# Reading a nanobody interface, one substitution at a time

The surface this nanobody covers is a mostly greasy patch on a helical protein. Methionine, leucine, isoleucine and alanine side chains line the helices, and a tryptophan sits in a nearby loop. Around them lie a few polar and charged groups: glutamines, aspartates and an arginine. A binder has to bury the first kind and satisfy the second.

The target is a spore coat protein from Bacillota, and the sequence may be one domain of it. The binder is a 112-residue nanobody, and both chains are numbered sequentially from their first residue.

Target sequence: MPQLSDKDIMGDLLSGIKHISEGYHTAILESSDNNLRQTFKSMHDDQINQAKILFDAMYARGWYSVEPASPSGMIPERRF

Starting binder sequence: EVQLVESGGGLVQAGGSLRLSCVASGITLENNVLAWYRQPPGNERDWVATILGTYLKYADSVKGRFTVSRDNAKNTLYLQMNSLEPEDTATYYCWDFVHNIWGQGTLVTVSS

This is the structural model for those sequences.
Amino acid sequence: MPQLSDKDIMGDLLSGIKHISEGYHTAILESSDNNLRQTFKSMHDDQINQAKILFDAMYARGWYSVEPASPSGMIPERRF
Amino acid sequence: EVQLVESGGGLVQAGGSLRLSCVASGITLENNVLAWYRQPPGNERDWVATILGTYLKYADSVKGRFTVSRDNAKNTLYLQMNSLEPEDTATYYCWDFVHNIWGQGTLVTVSS
């Protein structure tokens, strides 16, 4: 068995990029050194761009759809 | 035209190492989603690794043994394979996910 589909593999990759981006966001907010803060911001911007590249390629394949906020509340958008 | 050409395969003894190359033409590999896949003889194609920018993801079966890297100046993707096992025997392919382009593959045979 243990073979993942290309969709599953790329979805997991996108999820991983999102998690790393959250880490950079926190690192930026907690940095007191201006040079380090700017480095984290640059890395954060790169991760956002990389996520967009992957998302667009998945979207073009029909693997990932963009939905408005769900009326059922199953996607908890307001965490904070 | 967009092409991906793999090379570096061959016969290697178990425990050995090989480095595969995937040279791209017609596109740049920077800011692209690139992957290594392999197809063992008589079996389905298996995912090996993916690179996007600095983000790397590896299949569990190769973690700690295989490393992906990219040389933007040479427009080349690499797969460094260490501690090879007979189960790593396969034709290895690189894949440009964004353009849906595959290379023709390079055969790696690991003998016991």
């Amino acid at each position: 068995m243990p073979q993942l589909s290309d969709k599953d593999i790329m979805g997991d990759l996108l999820s991983g990029i999102k998690h790393i981006s959250e880490g950079y966001h926190t690192a930026i907010l907690e940095s007191s050194d201006n040079n380090l803060r700017q480095t984290f911001k640059s890395m954060h911007d790169d991760q956002i761009n990389q996520a967009k590249i992957l998302f667009d390629a998945m979207y073009a394949r029909g693997w990932y759809s963009v939905e408005p906020a769900s009326p059922s509340g199953m996607i908890p958008e307001r965490r904070f | 035209e967009v092409q991906l050409v793999e090379s570096g395969g061959g016969l290697v003894q178990a425990g050995g190492s090989l480095r595969l190359s995937c040279v791209a033409s017609g596109i740049t590999l920077e800011n692209n989603v690139l992957a290594w896949y392999r197809q063992p003889p008589g079996n389905e194609r298996d995912w090996v690794a993916t690179i996007l920018g600095t983000y790397l993801k590896y299949a569990d079966s190769v973690k700690g043994r295989f490393t992906v890297s990219r040389d933007n100046a040479k427009n080349t993707l690499y797969l460094q394979m260490n501690s090879l096992e007979p189960e790593d025997t396969a034709t290895y392919y690189c894949w440009d996910f964004v353009h849906n382009i595959w290379g023709q593959g390079t055969l790696v045979t690991v003998s016991s």

On the target, the greasy part of the patch includes M10, L13, I17, I20, I53, L54, A57 and M58, with W63 close by. The polar part includes D6, D12, Q47, Q50 and R61.

Every structure and every verdict on binding here is computed; nothing has been measured in a lab.

Each round makes one or two substitutions in the template, the best design so far. If the result is predicted to be better, it becomes the new template. The starting binder has no trustworthy predicted placement on the target, so the first rounds have no dependable contacts to reason from.

## Round 1: Y55→K and F97→M

Which better describes the variant with Y55→K in CDR2 and F97→M in CDR3: a stronger binder than the template, or a weaker one?

Prediction: A weaker one. The starting design remains the template.

Neither version has a reliable pose, so the contacts cannot explain the drop. Both substitutions remove an aromatic ring from a binding loop, one for a charged chain and the other for a flexible one. Losing that aromatic surface may be the cost, but the pair cannot say which loss matters more.

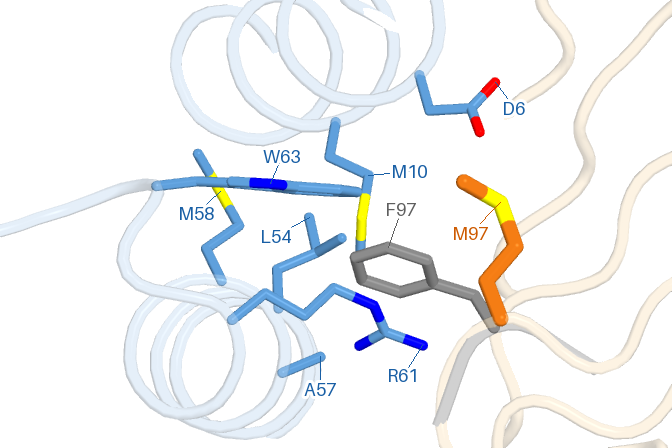
Close-up of F97→M, with the old side chain in gray, the new one in orange and target residues including M10, L54, A57, M58, R61 and W63 in blue. Throughout, dashed lines are the polar contacts of just the one model drawn; the discussion ignores those that don't recur across predictions.

## Round 2: V33→R and W95→E

Could I trouble you to assess whether V33→R in CDR1, together with W95→E in CDR3, turns this binder into a better or a worse one?

Prediction: A worse binder. The template does not change.

Again there is no dependable pose before or after. Each substitution puts a charge where the binder had a hydrophobic side chain. On a largely greasy target surface, that is probably a poor trade, though the two effects cannot be separated.

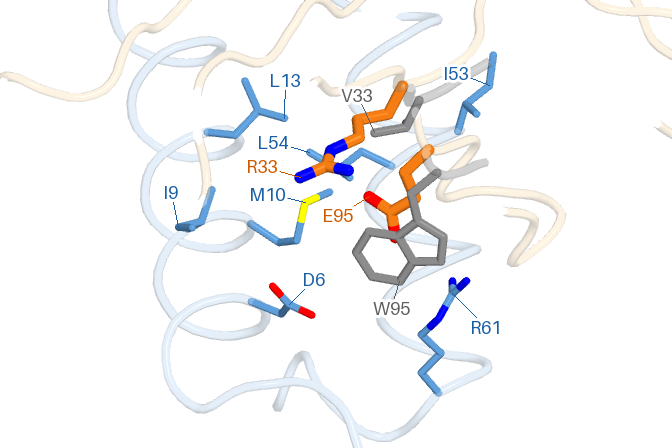
Close-up of V33→R and W95→E, with target residues including D6, M10, L13, L54 and R61.

## Round 3: K57→V

Can K57→V, a single substitution in CDR2, be regarded as beneficial for engagement of the target?

Prediction: No, it is inconsequential. The variant ranks about level with the template, which stays in place.

Valine removes lysine's positive charge and much of its length. Without a trusted pose for either version, there is no contact to credit or blame. The lysine's charge may simply contribute little in this starting context.

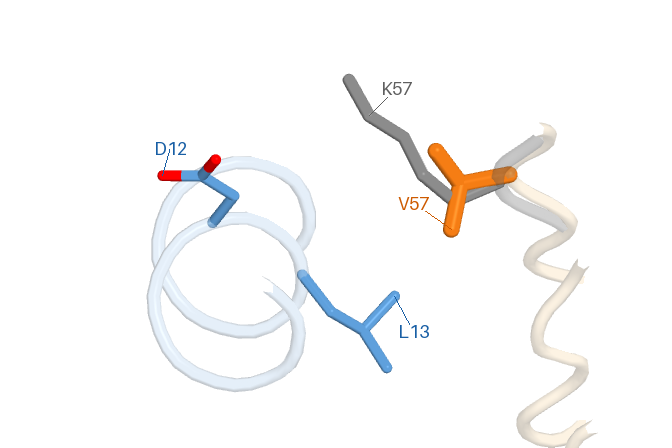
Close-up of K57→V, with target residues D12 and L13.

## Round 4: V33→R and V98→I

For binding to the target, is the variant carrying V33→R in CDR1 and V98→I in CDR3 an upgrade or a downgrade?

Prediction: A downgrade. The starting design is still the template.

The V98→I half is gentle, exchanging one greasy side chain for a slightly larger one. The V33→R half is drastic, and it also featured in round 2's weaker pair. That makes the arginine a reasonable suspect, but neither round tests it alone, and no reliable pose settles the matter.

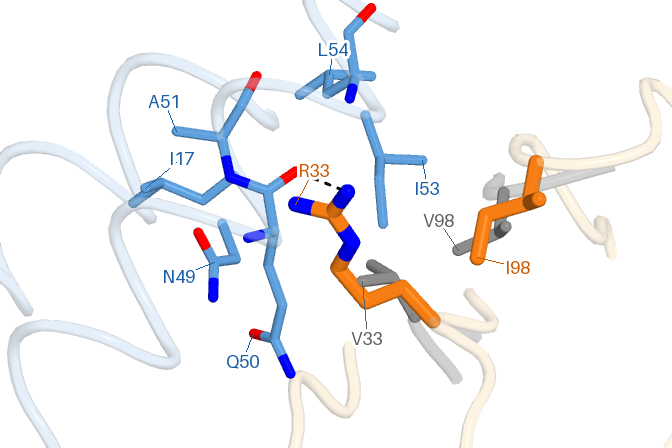
Close-up of V33→R and V98→I, with the old binder laid onto the new pose and target residues including I17, Q50, I53 and L54.

## Round 5: Y55→H

Classify the effect of Y55→H, in CDR2, on interface affinity: enhancing, neutral, or detrimental?

Prediction: Enhancing, and by a large margin. Y55→H is carried forward into the new template.

The tyrosine had no dependable placement. With histidine, a usable pose appears: H55 rests against the target's L13, I17 and I20 and makes a hydrogen bond to Q47. Histidine is smaller than tyrosine yet can still both pack and hydrogen-bond, which may suit a spot where greasy residues meet a glutamine. What the tyrosine was doing wrong remains unknown.

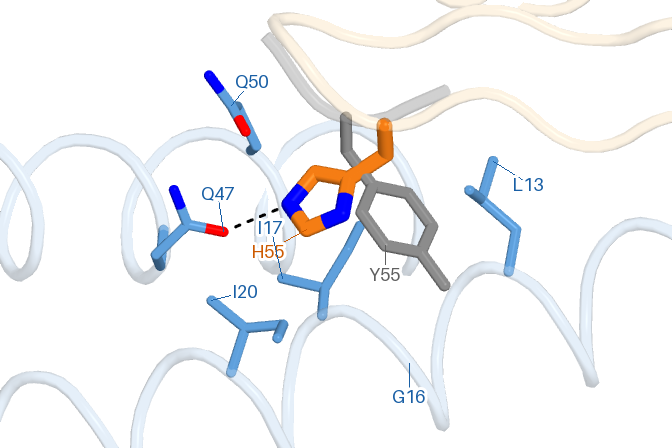
Close-up of Y55→H, with target residues including L13, I17, I20, Q47 and Q50.

## Round 6: T50→Q and F97→W

What does the combination of T50→Q in CDR2 and F97→W in CDR3 do to binding?

Prediction: It weakens binding severely. The template keeps T50 and F97.

In the template, T50 touches the target's M10. F97 does far more, packing against M10, L54, A57, M58, R61 and W63 while its backbone hydrogen-bonds to R61. The double variant loses any trustworthy pose. Both new side chains are larger than the old ones, so crowding is a plausible cause, with the blame unassigned between them.

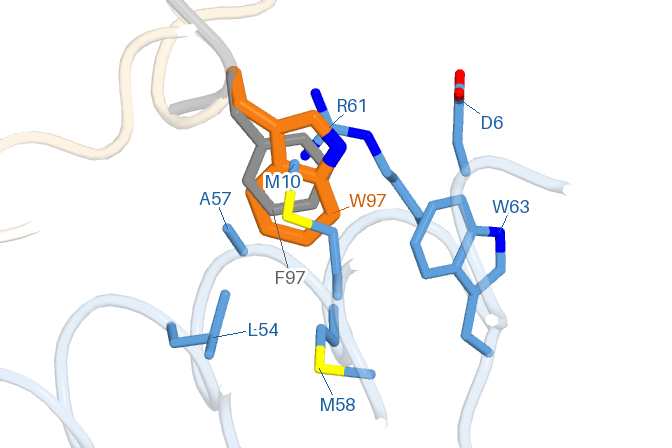
Close-up of F97→W, with target residues including M10, L54, A57, M58, R61 and W63.

## Round 7: K57→N and N100→D

Which better describes the variant with K57→N in CDR2 and N100→D in CDR3: a stronger binder than the template, or a weaker one?

Prediction: A stronger one. Both substitutions are carried forward.

There is a loss and a gain. K57 had a salt bridge with the target's D12 and packed on L13; N57 only grazes both, and H55 also lets go of L13. At the other site, N100 made little of R61, whereas D100 forms a salt bridge with it. The new pairing of opposite charges probably outweighs the lost one, although the two substitutions were not tested separately.

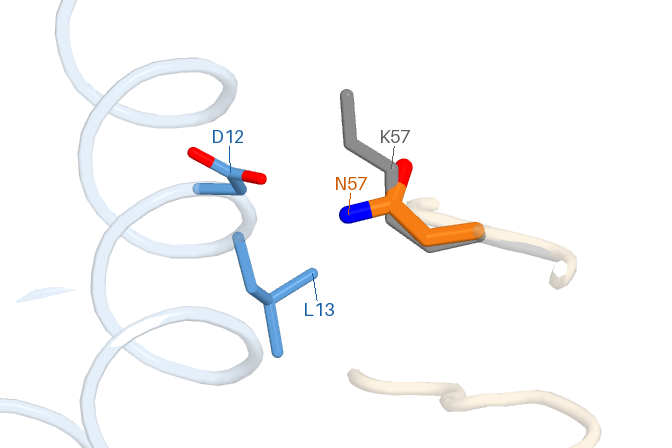
Close-up of K57→N, with target residues D12 and L13.

## Round 8: D100→W

Could I trouble you to assess whether D100→W, in CDR3, turns this binder into a better or a worse binder?

Prediction: A worse binder, by a wide margin. D100 stays in the template.

D100 has a salt bridge with the target's R61. Tryptophan is bulky and uncharged, so it cannot replace that interaction, and the variant has no reliable pose. The missing negative charge is the simplest explanation, though tryptophan's size may also hurt.

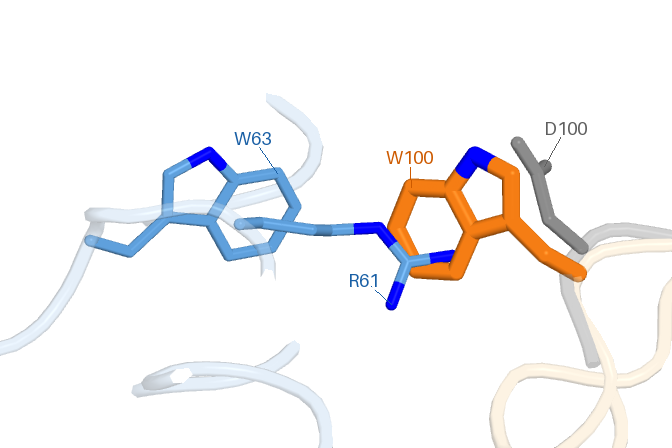
Close-up of D100→W, with the variant laid onto the earlier design's pose and target residues R61 and W63.

## Round 9: F97→L and V98→T

Can F97→L and V98→T, neighbors in CDR3, be regarded as beneficial for engagement of the target?

Prediction: No, the pair is strongly detrimental. The template is unchanged.

Here the pose survives, so the losses can be read. L97 still packs on the target's M10, A57, R61 and W63 and keeps its backbone hydrogen bond to R61, but it no longer reaches L54 or M58. T98 loses a light touch on I53, and V33 comes away from M10. Y37 gains packing on D6, which evidently does not compensate. Leucine's smaller, non-aromatic side chain probably fills the pocket less well, but V98→T may contribute too.

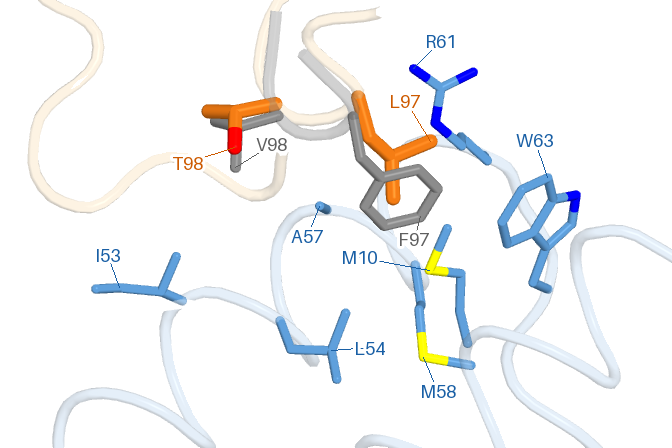
Close-up of F97→L and V98→T, with target residues including M10, I53, L54, A57, M58 and R61.

## Round 10: H55→F

For binding to the target, is the H55→F variant, altered in CDR2, an upgrade or a downgrade?

Prediction: A downgrade. Histidine remains in the template.

H55 now packs on the target's I17 and I20 and hydrogen-bonds to both Q47 and Q50. Phenylalanine keeps the greasy contacts and lies against the two glutamines, but its side chain cannot hydrogen-bond to them. The lost polar interactions likely account for the drop: grease alone does not seem to be enough here.

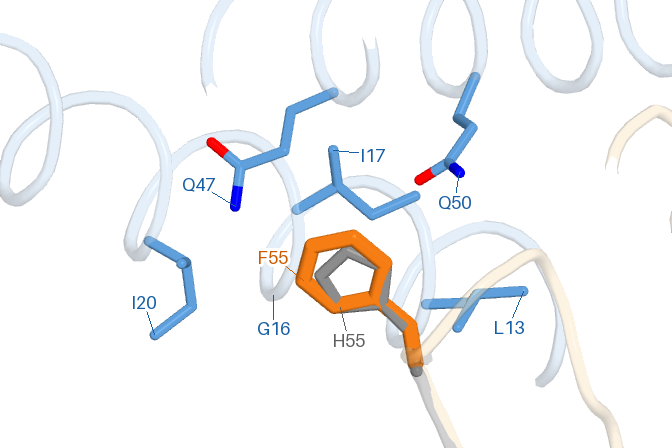
Close-up of H55→F, with target residues including I17, I20, Q47 and Q50.

## Round 11: L34→M and L56→I

Classify the effect of L34→M in CDR1 plus L56→I in CDR2 on interface affinity: enhancing, neutral, or detrimental?

Prediction: Enhancing. Both substitutions join the template.

Neither position makes steady contact with the target, before or after. Both exchange one hydrophobic side chain for another of similar size. Any benefit may be indirect, perhaps through how the binder's own loops pack, but the contacts do not explain it, and the pair leaves the credit shared.

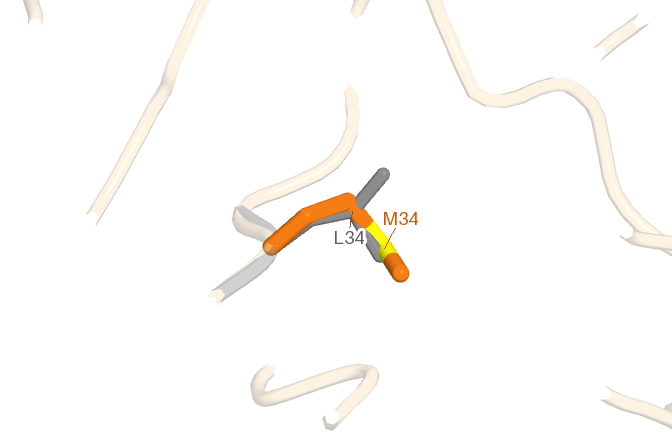
Close-up of L34→M, with no target residue near enough to be drawn.

## Round 12: T50→I and G53→L

What does the pairing of T50→I and G53→L, both in CDR2, do to binding?

Prediction: It weakens binding greatly. The template keeps the threonine and the glycine.

T50 packs on the target's M10, and G53 lightly touches Q50. The variant has no dependable pose. Both replacements are bulkier and greasier, and G53→L adds a whole side chain where there was none. Crowding in this loop is a fair guess, but the two positions cannot be told apart.

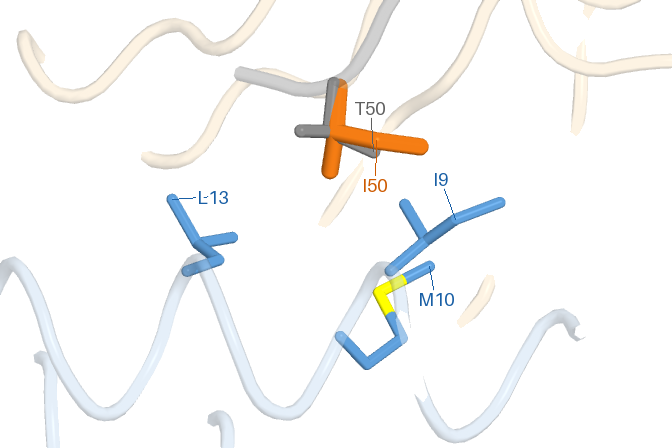
Close-up of T50→I, with target residues I9, M10 and L13.

## Round 13: D100→L

Which better describes the D100→L variant, changed in CDR3: a stronger binder than the template, or a weaker one?

Prediction: A much weaker one. D100 stays.

The salt bridge to the target's R61 is again what the substitution removes, and again no trustworthy pose remains. Leucine is much smaller than the tryptophan of round 8, yet it fares badly too. This suggests that the missing charge matters more than excess size.

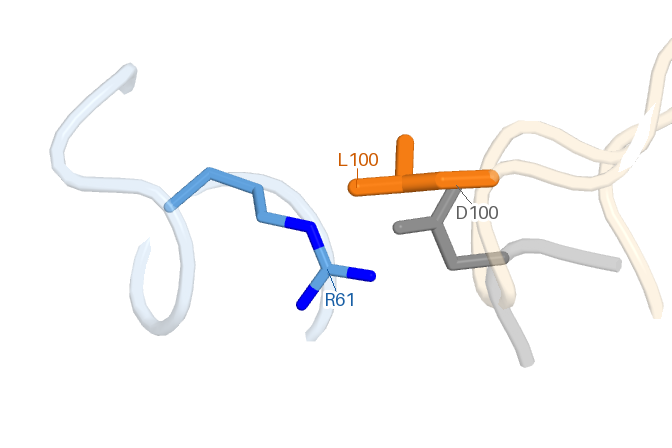
Close-up of D100→L, with target residue R61.

## Round 14: F97→L

Could I trouble you to assess whether F97→L, now on its own in CDR3, turns this binder into a better or a worse binder?

Prediction: A far worse binder. The template keeps F97.

This isolates half of round 9. L97 holds on to the target's M10, A57 and R61, and its backbone hydrogen bond to R61 persists, but contact with L54, M58 and W63 disappears. Elsewhere V33 loses M10, W47 loses L4 and L52 loses I17. An extra hydrogen bond from H55 to Q50 and new packing of N57 on L13 do not make up for this. Leucine is hydrophobic, so greasiness alone is not sufficient; the aromatic ring's broader surface is probably what is missed.

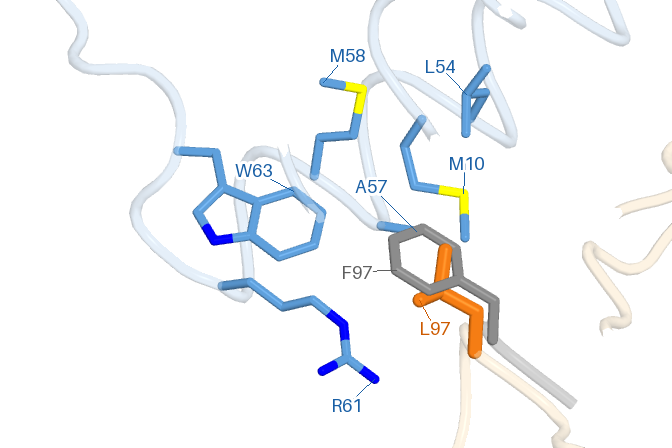
Close-up of F97→L, with target residues including M10, L54, A57, M58, R61 and W63.

## Round 15: L52→R and F97→Y

Can L52→R in CDR2 and F97→Y in CDR3, made together, be regarded as beneficial for engagement of the target?

Prediction: No, they are severely detrimental. The template stands.

L52 packs on the target's I17, Q50 and L54, while F97 covers its usual broad patch. The variant has no reliable pose. Arginine brings a charge to a mostly greasy contact, and tyrosine adds a polar hydroxyl to a ring that is largely buried among hydrophobic groups. Either could be costly, and this round does not separate them.

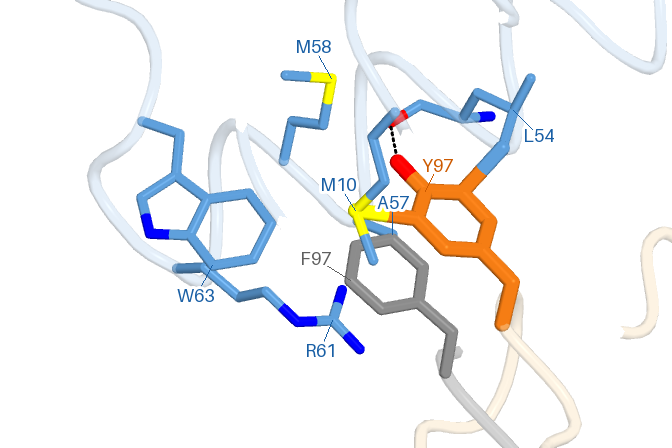
Close-up of F97→Y, with target residues including M10, L54, A57, M58, R61 and W63.

## Round 16: N57→R and F97→L

For binding to the target, is the variant with N57→R in CDR2 and F97→L in CDR3 an upgrade or a downgrade?

Prediction: A steep downgrade. Neither substitution is kept.

R57 does gain something: a salt bridge with the target's D12 and packing on L13, where N57 had only grazed them. But L97 gives up L54, M58 and R61 as packing partners, and V33, W47 and L52 each lose a contact as well. Since F97→L alone is already predicted to be far worse, the new salt bridge evidently does not rescue it. Whether N57→R would help by itself stays open.

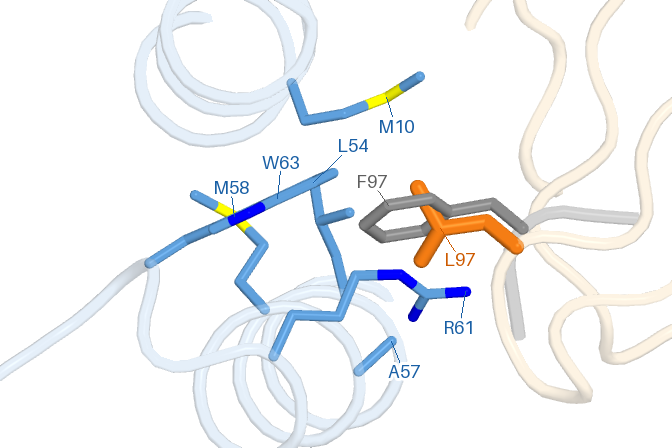
Close-up of F97→L, with target residues including M10, L54, A57, M58, R61 and W63.

## Round 17: N31→Y and N57→T

Classify the effect of N31→Y in CDR1 with N57→T in CDR2 on interface affinity: enhancing, neutral, or detrimental?

Prediction: Detrimental. Both asparagines remain in the template.

These residues sit at the margins of the contact. N31 brushes the target's Q50 and I53, and Y31 keeps only I53. N57 brushes D12 and L13, and T57 keeps only L13. H55 picks up a hydrogen bond to Q50, yet the variant still falls behind. The contact changes are too small to explain the result convincingly.

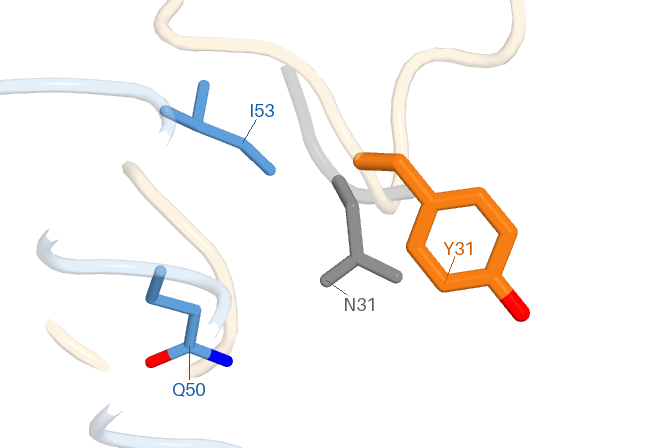
Close-up of N31→Y, with target residues Q50 and I53.

## Round 18: V98→F

What does V98→F, a single substitution in CDR3, do to binding?

Prediction: It weakens binding dramatically. V98 is retained.

V98 makes only light contact with the target's I53 and A57. Phenylalanine is hydrophobic as well, but much larger, and no dependable pose survives. The likeliest problem is size: a light contact suggests a place with modest needs, not one calling for a big ring.

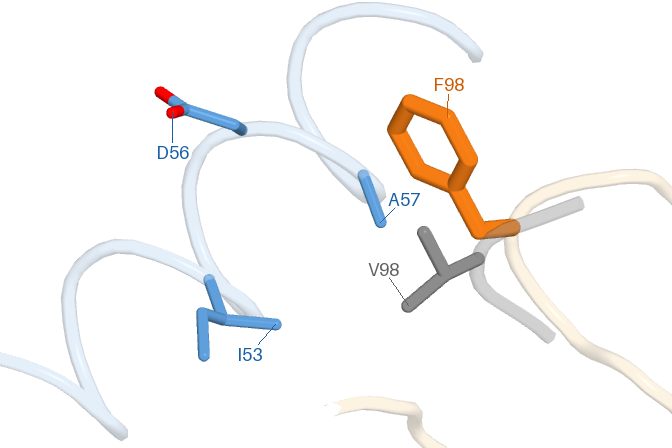
Close-up of V98→F, with target residues I53, D56 and A57.

## Round 19: G53→T and F97→W

Which better describes the variant with G53→T in CDR2 and F97→W in CDR3: a stronger binder than the template, or a weaker one?

Prediction: A much weaker one. The template keeps G53 and F97.

G53 barely meets the target's Q50, while F97 packs widely and hydrogen-bonds to R61 through its backbone. With both replaced by larger residues, the pose is no longer reliable. F97→W also appeared in round 6's failed pair, so tryptophan may be too big for this site, but it has always come with a second substitution.

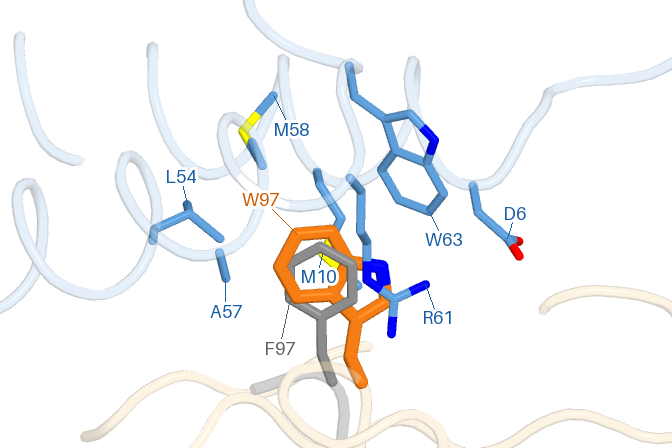
Close-up of F97→W, with target residues including M10, L54, A57, M58, R61 and W63.

## The best design

The overall best is the template from round 11. It carries Y55→H, K57→N, N100→D, L34→M and L56→I, and is predicted to bind far better than the starting binder. Its modelled interface earns moderate confidence, not certainty.

Best binder sequence: EVQLVESGGGLVQAGGSLRLSCVASGITLENNVMAWYRQPPGNERDWVATILGTHINYADSVKGRFTVSRDNAKNTLYLQMNSLEPEDTATYYCWDFVHDIWGQGTLVTVSS

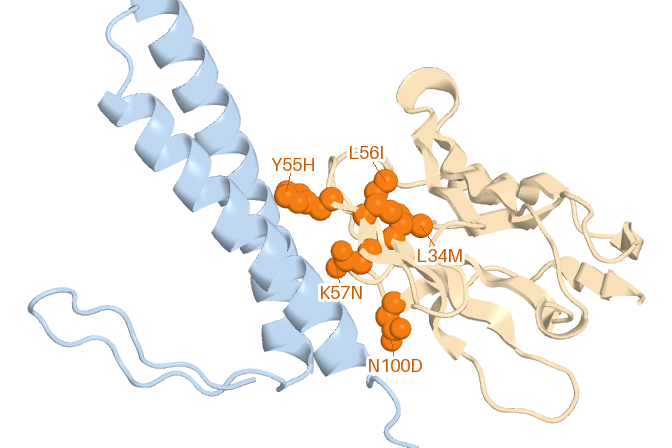
The whole complex, with the target in pale blue, the binder in pale orange and the side chains that differ from the start as orange spheres.

## What this target wants from a binder

The predictions favor a phenylalanine at the center of the interface. F97 spans the target's M10, L54, A57, M58, R61 and W63, and leucine alone there is far worse. Methionine, tryptophan and tyrosine also appear only in weaker variants, though always with a partner substitution. The site seems to want an aromatic ring of the right size, without extra bulk or polarity.

Position 100 favors a negative charge facing the target's R61. Both uncharged replacements, one large and one smaller, are predicted to be far worse.

Position 55 favors histidine, which can pack on I17 and I20 while hydrogen-bonding to Q47. Phenylalanine keeps the packing but loses ground, and tyrosine ranks far behind.

Around these, the modelled interface uses V33, L52, W47 and W95 as hydrophobic support, T50 against M10, and a hydrogen bond from Y37 to D6. Charged replacements at 33, 52 and 95 appear only in weaker variants, always in pairs, so avoiding them is sensible but not proven. The same caution applies to adding bulk at T50 and G53. At V98, a large ring is clearly disfavored.

Position 57 is less decisive. Its salt bridge with D12 can be given up in a variant that improves overall, and regaining it does not rescue a lost F97. The predictions favor securing the central ring, the charge opposite R61 and the histidine first, and only then adjusting the edges.